# Tuning a nanobody against a CYTH domain-containing protein

The binder covered a largely helical surface of a CYTH domain-containing protein from the Patescibacteria group, where long, positively charged side chains stood beside smaller, uncharged ones. Nothing was measured in a lab: all structures and outcomes were computed.

Target: MKLHFKGQYQSNPRMLMRRCSYAEIRTREVSYARRLGGLEYPRFHAYVELTDDGFTVNLHLDQKRPSYGTHTAHSGEYEGELVESEGRRIKTVIEGMRLKK

Starting nanobody: QVQLQESGGGVVGPGGSLRLACAFSGRITRSFDMAWFRQTPGEERDFVAAIFWYLGDTSYGDFVEGRFTITRDNAKNTVNLQMNFLKPEDTADYYCAAYDPDDEDDSEMYWGQGTQVTVSS

Here is the predicted structure of the unmutated complex.
Amino acid sequence: MKLHFKGQYQSNPRMLMRRCSYAEIRTREVSYARRLGGLEYPRFHAYVELTDDGFTVNLHLDQKRPSYGTHTAHSGEYEGELVESEGRRIKTVIEGMRLKK
Amino acid sequence: QVQLQESGGGVVGPGGSLRLACAFSGRITRSFDMAWFRQTPGEERDFVAAIFWYLGDTSYGDFVEGRFTITRDNAKNTVNLQMNFLKPEDTADYYCAAYDPDDEDDSEMYWGQGTQVTVSS
């Protein structure tokens, strides 16, 4: 799921992601993660890219796959709903930090 | 006319408690995501708490540290922020905000007028 943020905000995207409760992960590429619950997984994972007029947040769910040989494909629909809900949360928080008109 | 109205601000000593309320009406319906932000004059707005319509889940700014609780009362069309263990650093104007999660176009956040919280020793 990709979120587009255009215009001017109070802080740079790195700080905006921290305000969304994301922890920075510094490997070869900088990314951001937030645990869904109290365990290491599942977690939301995001990449941030600057654009000419703002930035984008590319949001994914990192899930440790359960080993159940009998479970249905409905987990993909559940994961999509979780990512969409998290995307709305991120949008609400970041848009609340837009510079005043 | 007024779509968001905050109340419950005031003056309290350190360690005290306050309960903020935000009444919503008009275009703002029960399907909106609701949030609280705070701001000290001359500083940036800071995220305090949000409650989301879809799953009723909540999120808090890091500085909250478990001290605040956001709740929604759909029967009264209100969103409340219970603030406990208040510190002088919590002194700010607190703003209720609403966002339509289904309107991804040019819709901006709706803002209330704010309510002042002062924590003084």

Numbering runs sequentially along each chain, without an antibody scheme.

In the starting model, the nanobody's CDR2 loop lay against target Arg88, Arg89 and Thr92, while CDR3 met target Arg88, Lys91, Glu95 and Gly96. The framework covered target Val93 and Gly96, and reached Gln10, Ser11, Arg19 and Arg98.

Every swap was made in the nanobody, on the best design so far, called the reference.

## Design 1: S59E and Y99D

Engineered into the starting nanobody, S59E and Y99D were predicted to loosen binding greatly. Ser59 in CDR2 had hydrogen-bonded to target Arg89, and Tyr99 in CDR3 to target Lys91, each also packing against its partner. Acids might seem natural matches for those bases, but the complex could not be modelled reliably, and neither swap could be blamed alone.

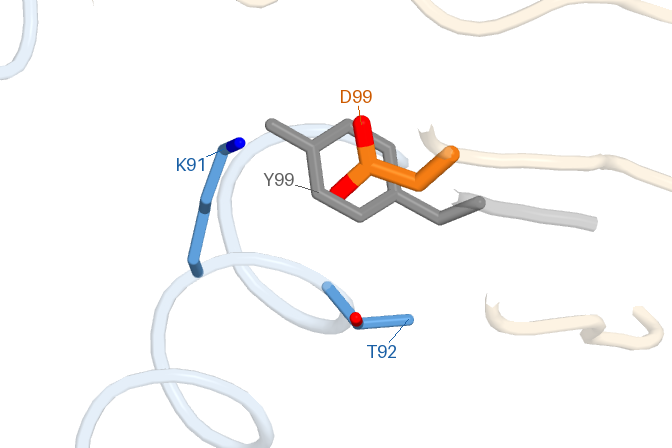
Y99D near target Lys91 and Thr92, with the old side chain gray, the new one orange and target residues blue. Dashes in these pictures mark polar contacts in a single prediction; some don't hold up in repeat predictions, and the text doesn't count them.

## Design 2: S59N and M109E

The S59N, M109E variant was predicted to bind far worse. Met109 in CDR3 had rested on target Glu95 and Gly96, where a glutamate could face charge repulsion. That remained a guess, since Ser59 changed too and no dependable binding geometry emerged.

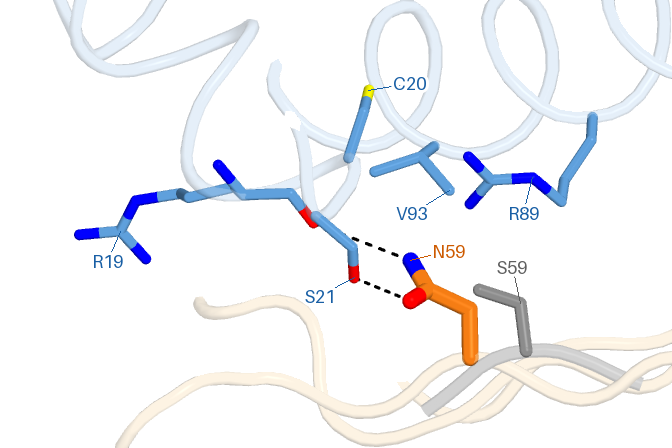
S59N with target Arg19, Cys20, Ser21, Arg89 and Val93.

## Design 3: Y54R

Carrying Y54R, the nanobody was predicted to be a stronger binder. Tyr54 in CDR2 had packed against target Arg88. Arginine kept that packing and added a salt bridge to target Glu84, which perhaps outweighed the like charge of Arg88 nearby. This design became the reference.

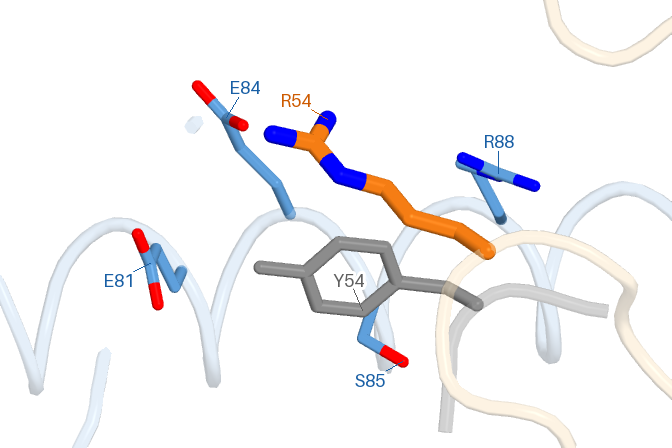
Y54R with target Glu81, Glu84, Ser85 and Arg88.

## Design 4: F52L and D57I

The computed outcome of F52L and D57I was an improvement. In CDR2, Phe52 had covered target Arg89 and Thr92, while the smaller leucine kept only Arg89. Asp57 had hydrogen-bonded to target Ser85, which isoleucine only grazed.

Nanobody Tyr99 gained packing on target Glu95, but Arg54 lost its salt bridge. These contacts did not readily explain the gain, and neither swap could be credited alone. Both joined the reference.

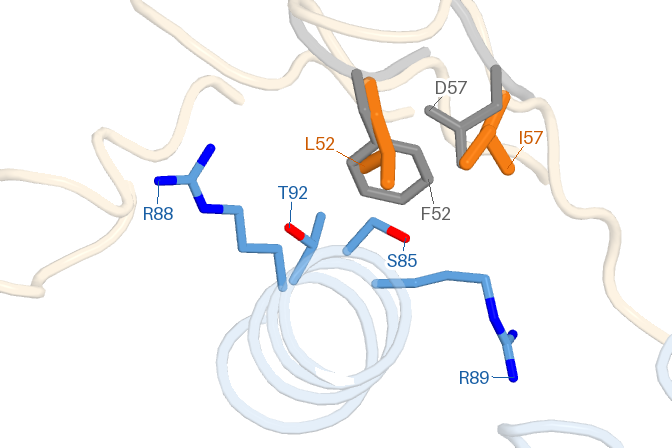
F52L and D57I with target Ser85, Arg88, Arg89 and Thr92.

## Design 5: A50T

With A50T, predicted binding was on par with the reference. Ala50 in CDR2 had brushed target Thr92, and threonine brushed both Thr92 and Arg89. Such glancing contact apparently added little, and the swap was not kept.

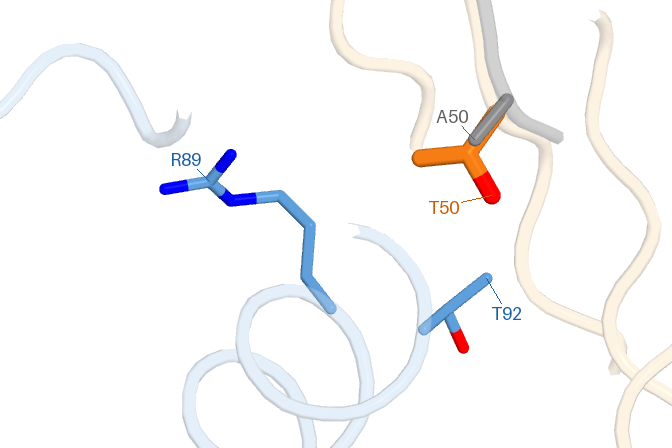
A50T with target Arg89 and Thr92.

## Design 6: D33G and M109H

The D33G, M109H mutant showed diminished binding in the prediction. Asp33 in CDR1 had skimmed target Arg88 and Thr92, and glycine skimmed only Thr92. His109 retained methionine's packing and added hydrogen bonds to the backbone of target Thr92 and Gly96.

Elsewhere, nanobody Leu52 shifted from target Arg89 to Arg88, and Asp62 lost a hydrogen bond to target Ser21. Glycine's flexibility or the cost of burying a polar histidine might have offset the new bonds. Both swaps were dropped.

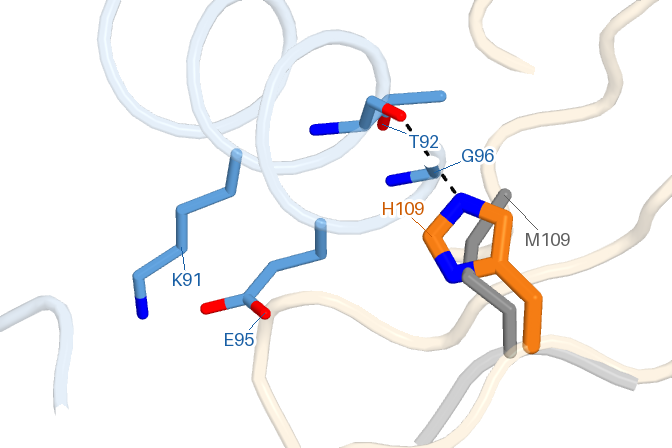
M109H with target Lys91, Thr92, Glu95 and Gly96.

## Design 7: L55T and S59D

Introduced into the reference, L55T and S59D were predicted to loosen binding. Position 55 in CDR2 made only faint contact with target Ser85, as either leucine or threonine. Asp59 still packed on target Arg89 and replaced serine's hydrogen bond with a salt bridge. Pairing opposite charges was not enough, and the contacts left the loss unexplained.

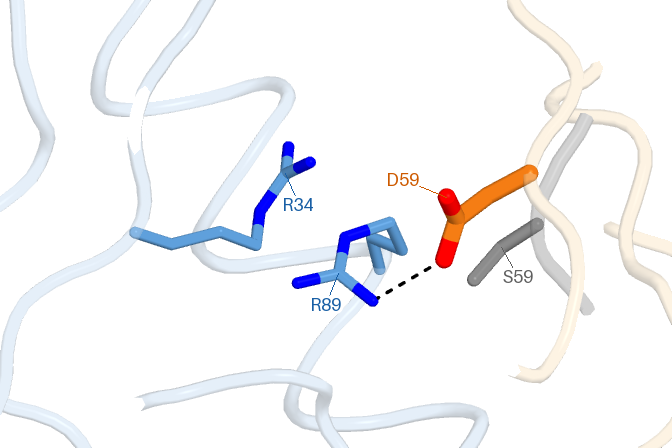
S59D with target Arg34 and Arg89.

## Design 8: L52Q and S59Q

The L52Q, S59Q variant was expected to bind worse. Gln52 gave up leucine's packing on target Arg89 for hydrogen bonds to target Ser85, including its backbone. Gln59 packed on Arg89 without serine's hydrogen bond. Polar groups must shed water to bind, so the new bonds may not have repaid what the pair lost.

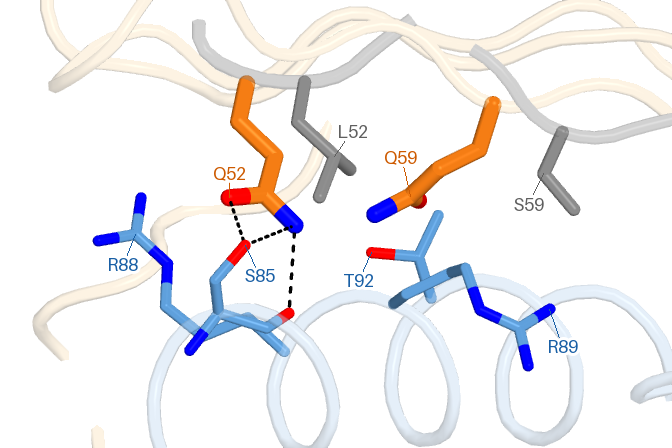
L52Q and S59Q with target Ser85, Arg88, Arg89 and Thr92.

## Design 9: S59W

Carrying S59W, the nanobody was predicted to bind much like the reference. Tryptophan lost serine's hydrogen bond but lay against both target Arg88 and Arg89. Aromatic rings pair well with arginine, so the broader packing may have compensated. The reference kept serine.

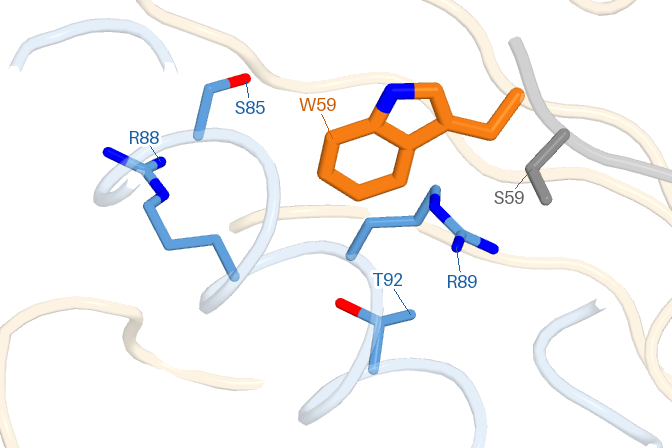
S59W with target Ser85, Arg88, Arg89 and Thr92.

## Design 10: S59I

The computed outcome of S59I was a large loss. Isoleucine packed on target Arg89 without hydrogen bonding, and nanobody Tyr99 lost its packing on target Glu95. The missing bond could not be the whole explanation, because tryptophan lacked it too. Isoleucine's branched shape may have fitted poorly, with no aromatic face to make up for it.

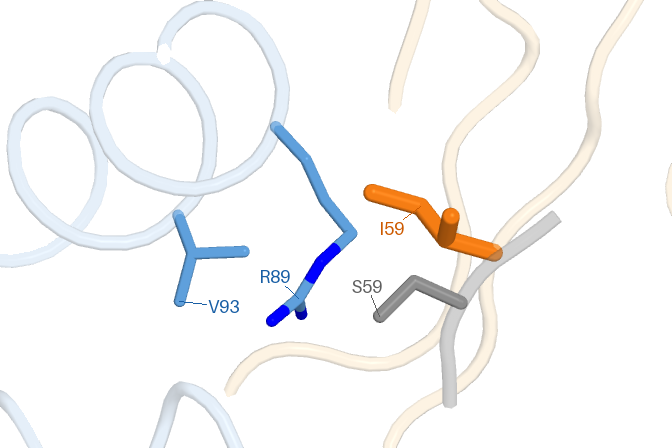
S59I with target Arg89 and Val93.

## Design 11: A35I

A35I left predicted binding level with the reference. In CDR1, isoleucine turned alanine's light touch on target Thr92 into real packing, but nanobody Met109 came away from target Gly96. The changes may have cancelled, and the swap was not retained.

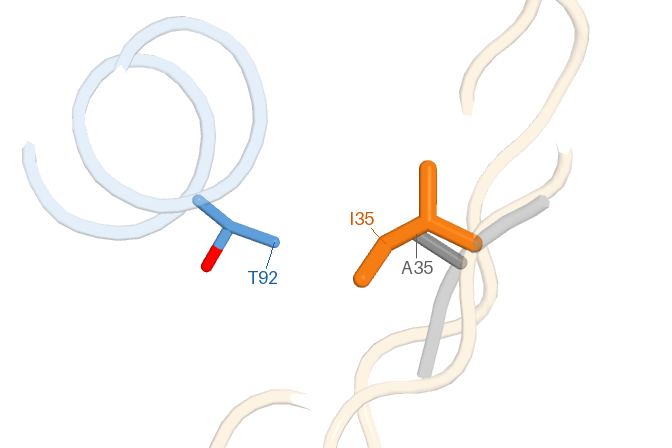
A35I with target Thr92.

## Design 12: D106N

In the D106N mutant, modelled binding was preserved. Neither residue at this CDR3 position held a lasting contact with the target, which probably explained why the charge mattered little. Small rearrangements elsewhere brought no net benefit, and Asp106 stayed.

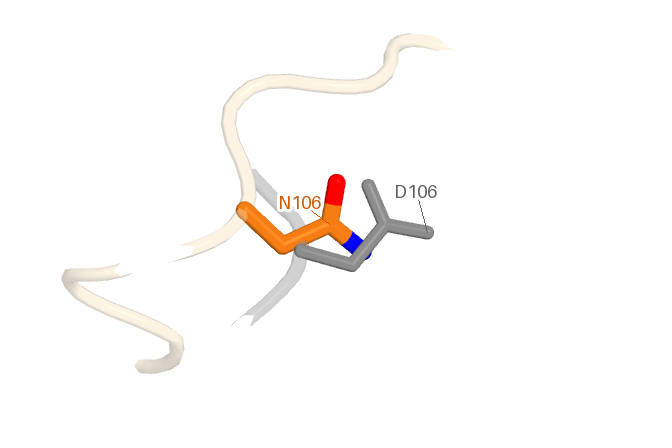
D106N, with no target residue close enough to draw.

## Design 13: D33A

Built into the reference, D33A was predicted to tighten binding. Aspartate had only grazed target Arg88 and Thr92, whereas alanine packed against Thr92. Nanobody Leu52 gained packing on target Ser85 and Arg88, Tyr99 settled against target Thr92, and Arg54 no longer sat close to Arg88's like charge.

A methyl group plausibly suited this spot better than a carboxylate lacking a salt bridge. Glycine offered no such methyl in design 6, though the second swap there clouded the comparison. D33A joined the reference.

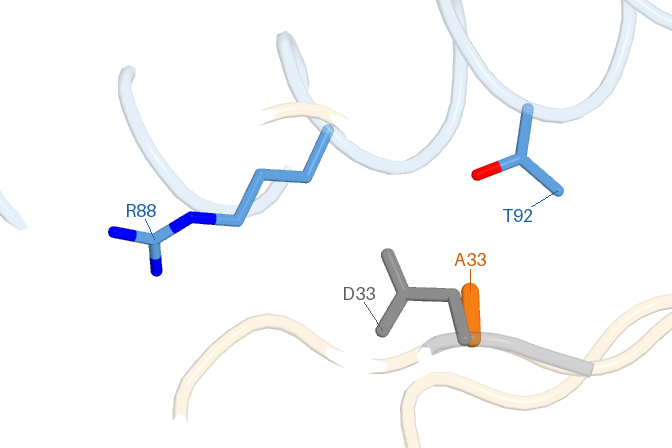
D33A with target Arg88 and Thr92.

## Design 14: L55G and E108D

The L55G, E108D variant was predicted to bind about equally well. Glycine removed leucine's faint contact with target Ser85, and neither acid at CDR3 position 108 engaged the target consistently. Both positions seemed peripheral, and the reference stood.

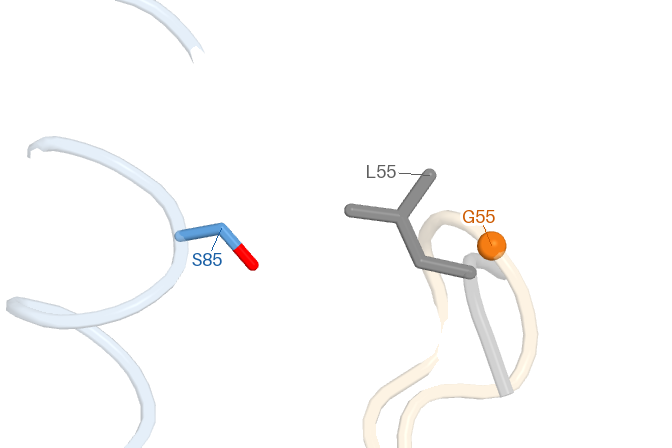
L55G with target Ser85.

## Design 15: D100N

Carrying D100N, the nanobody was expected to bind about as well as the reference. Neither side chain held on to the target, but the surrounding CDR3 contacts shifted. Tyr99 left target Glu95 and Pro101 lost its packing on target Arg88 and backbone bond to Lys91, while Ser107 gained a hydrogen bond to target Arg98. The swap was not kept.

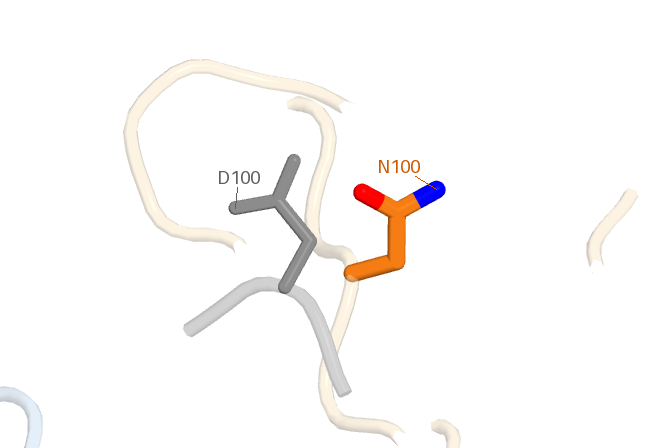
D100N, with no target residue near enough to show.

## Design 16: S31W and I57T

The computed outcome of S31W and I57T was no real change. Ser31 in CDR1 had packed on target Arg88, and tryptophan spread onto Glu84 and Ser85 as well. Thr57, like isoleucine, only brushed target Ser85. The added coverage may have been offset as nanobody Leu52 left target Arg88 and Ser59 lost its hydrogen bond to target Arg89. Neither swap was adopted.

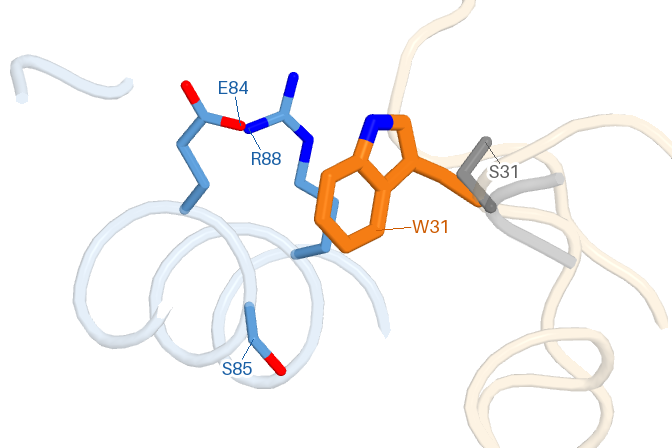
S31W with target Glu84, Ser85 and Arg88.

## Design 17: E108D

On its own, E108D left predicted binding on par with the reference. As in design 14, neither acid made a persistent target contact, so shortening the side chain presumably cost little. Glu108 stayed.

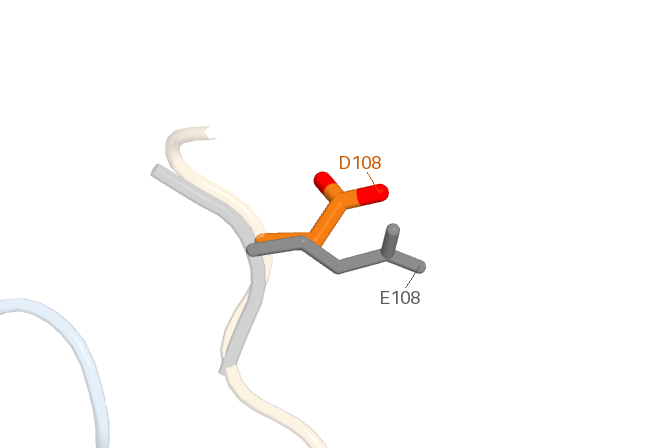
E108D, with no target residue within drawing range.

## What this target wants from a binder

Design 13 was the best overall, carrying D33A, F52L, Y54R and D57I. It was predicted to bind far better than the start, with moderate confidence in the modelled interface.

Final nanobody: QVQLQESGGGVVGPGGSLRLACAFSGRITRSFAMAWFRQTPGEERDFVAAILWRLGITSYGDFVEGRFTITRDNAKNTVNLQMNFLKPEDTADYYCAAYDPDDEDDSEMYWGQGTQVTVSS

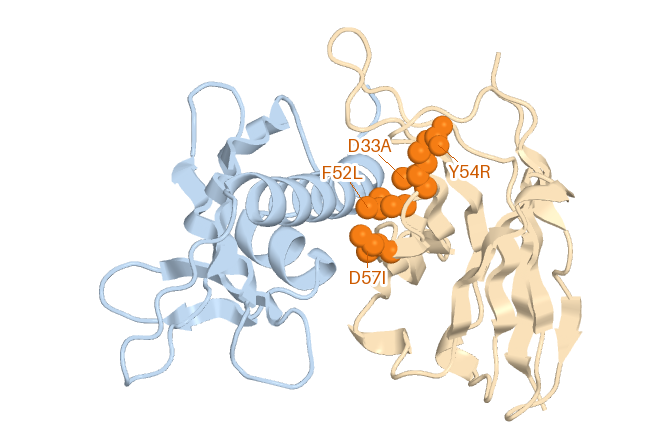
The final complex, with the target pale blue, the nanobody pale orange and side chains that differ from the start as orange spheres.

The predictions favored close packing along the target's helical surface from Ser85 to Met97. Nanobody Ala33 supplied a small nonpolar contact with target Thr92, and the aliphatic Leu52 lay on target Ser85 and Arg88. In CDR3, Tyr99, Pro101 and Met109 together covered target Arg88, Lys91, Thr92, Glu95 and Gly96. The framework aromatics Phe37, Phe47 and Trp111, never varied, covered the patch around target Val93 and Gly96.

Facing target Arg89, the predictions favored a small hydrogen-bonding serine at nanobody position 59, with tryptophan tolerated. They also favored Arg54 and, paired with Leu52, Ile57, although neither was a main contact in the final model. Nanobody Asp46, Asp62 and Asp102 formed salt bridges to target Arg19, Arg18 and Arg88 respectively, but their value was untested.

The predictions argued against isoleucine at position 59 and an acid at position 33. Designs placing acids or amides at 59, or new polar residues at 52, 99 or 109, also fared worse, though always as double swaps. Changes at 35, 50, 100, 106 and 108 offered little, and extra hydrogen bonds or salt bridges were no guarantee of better predicted binding.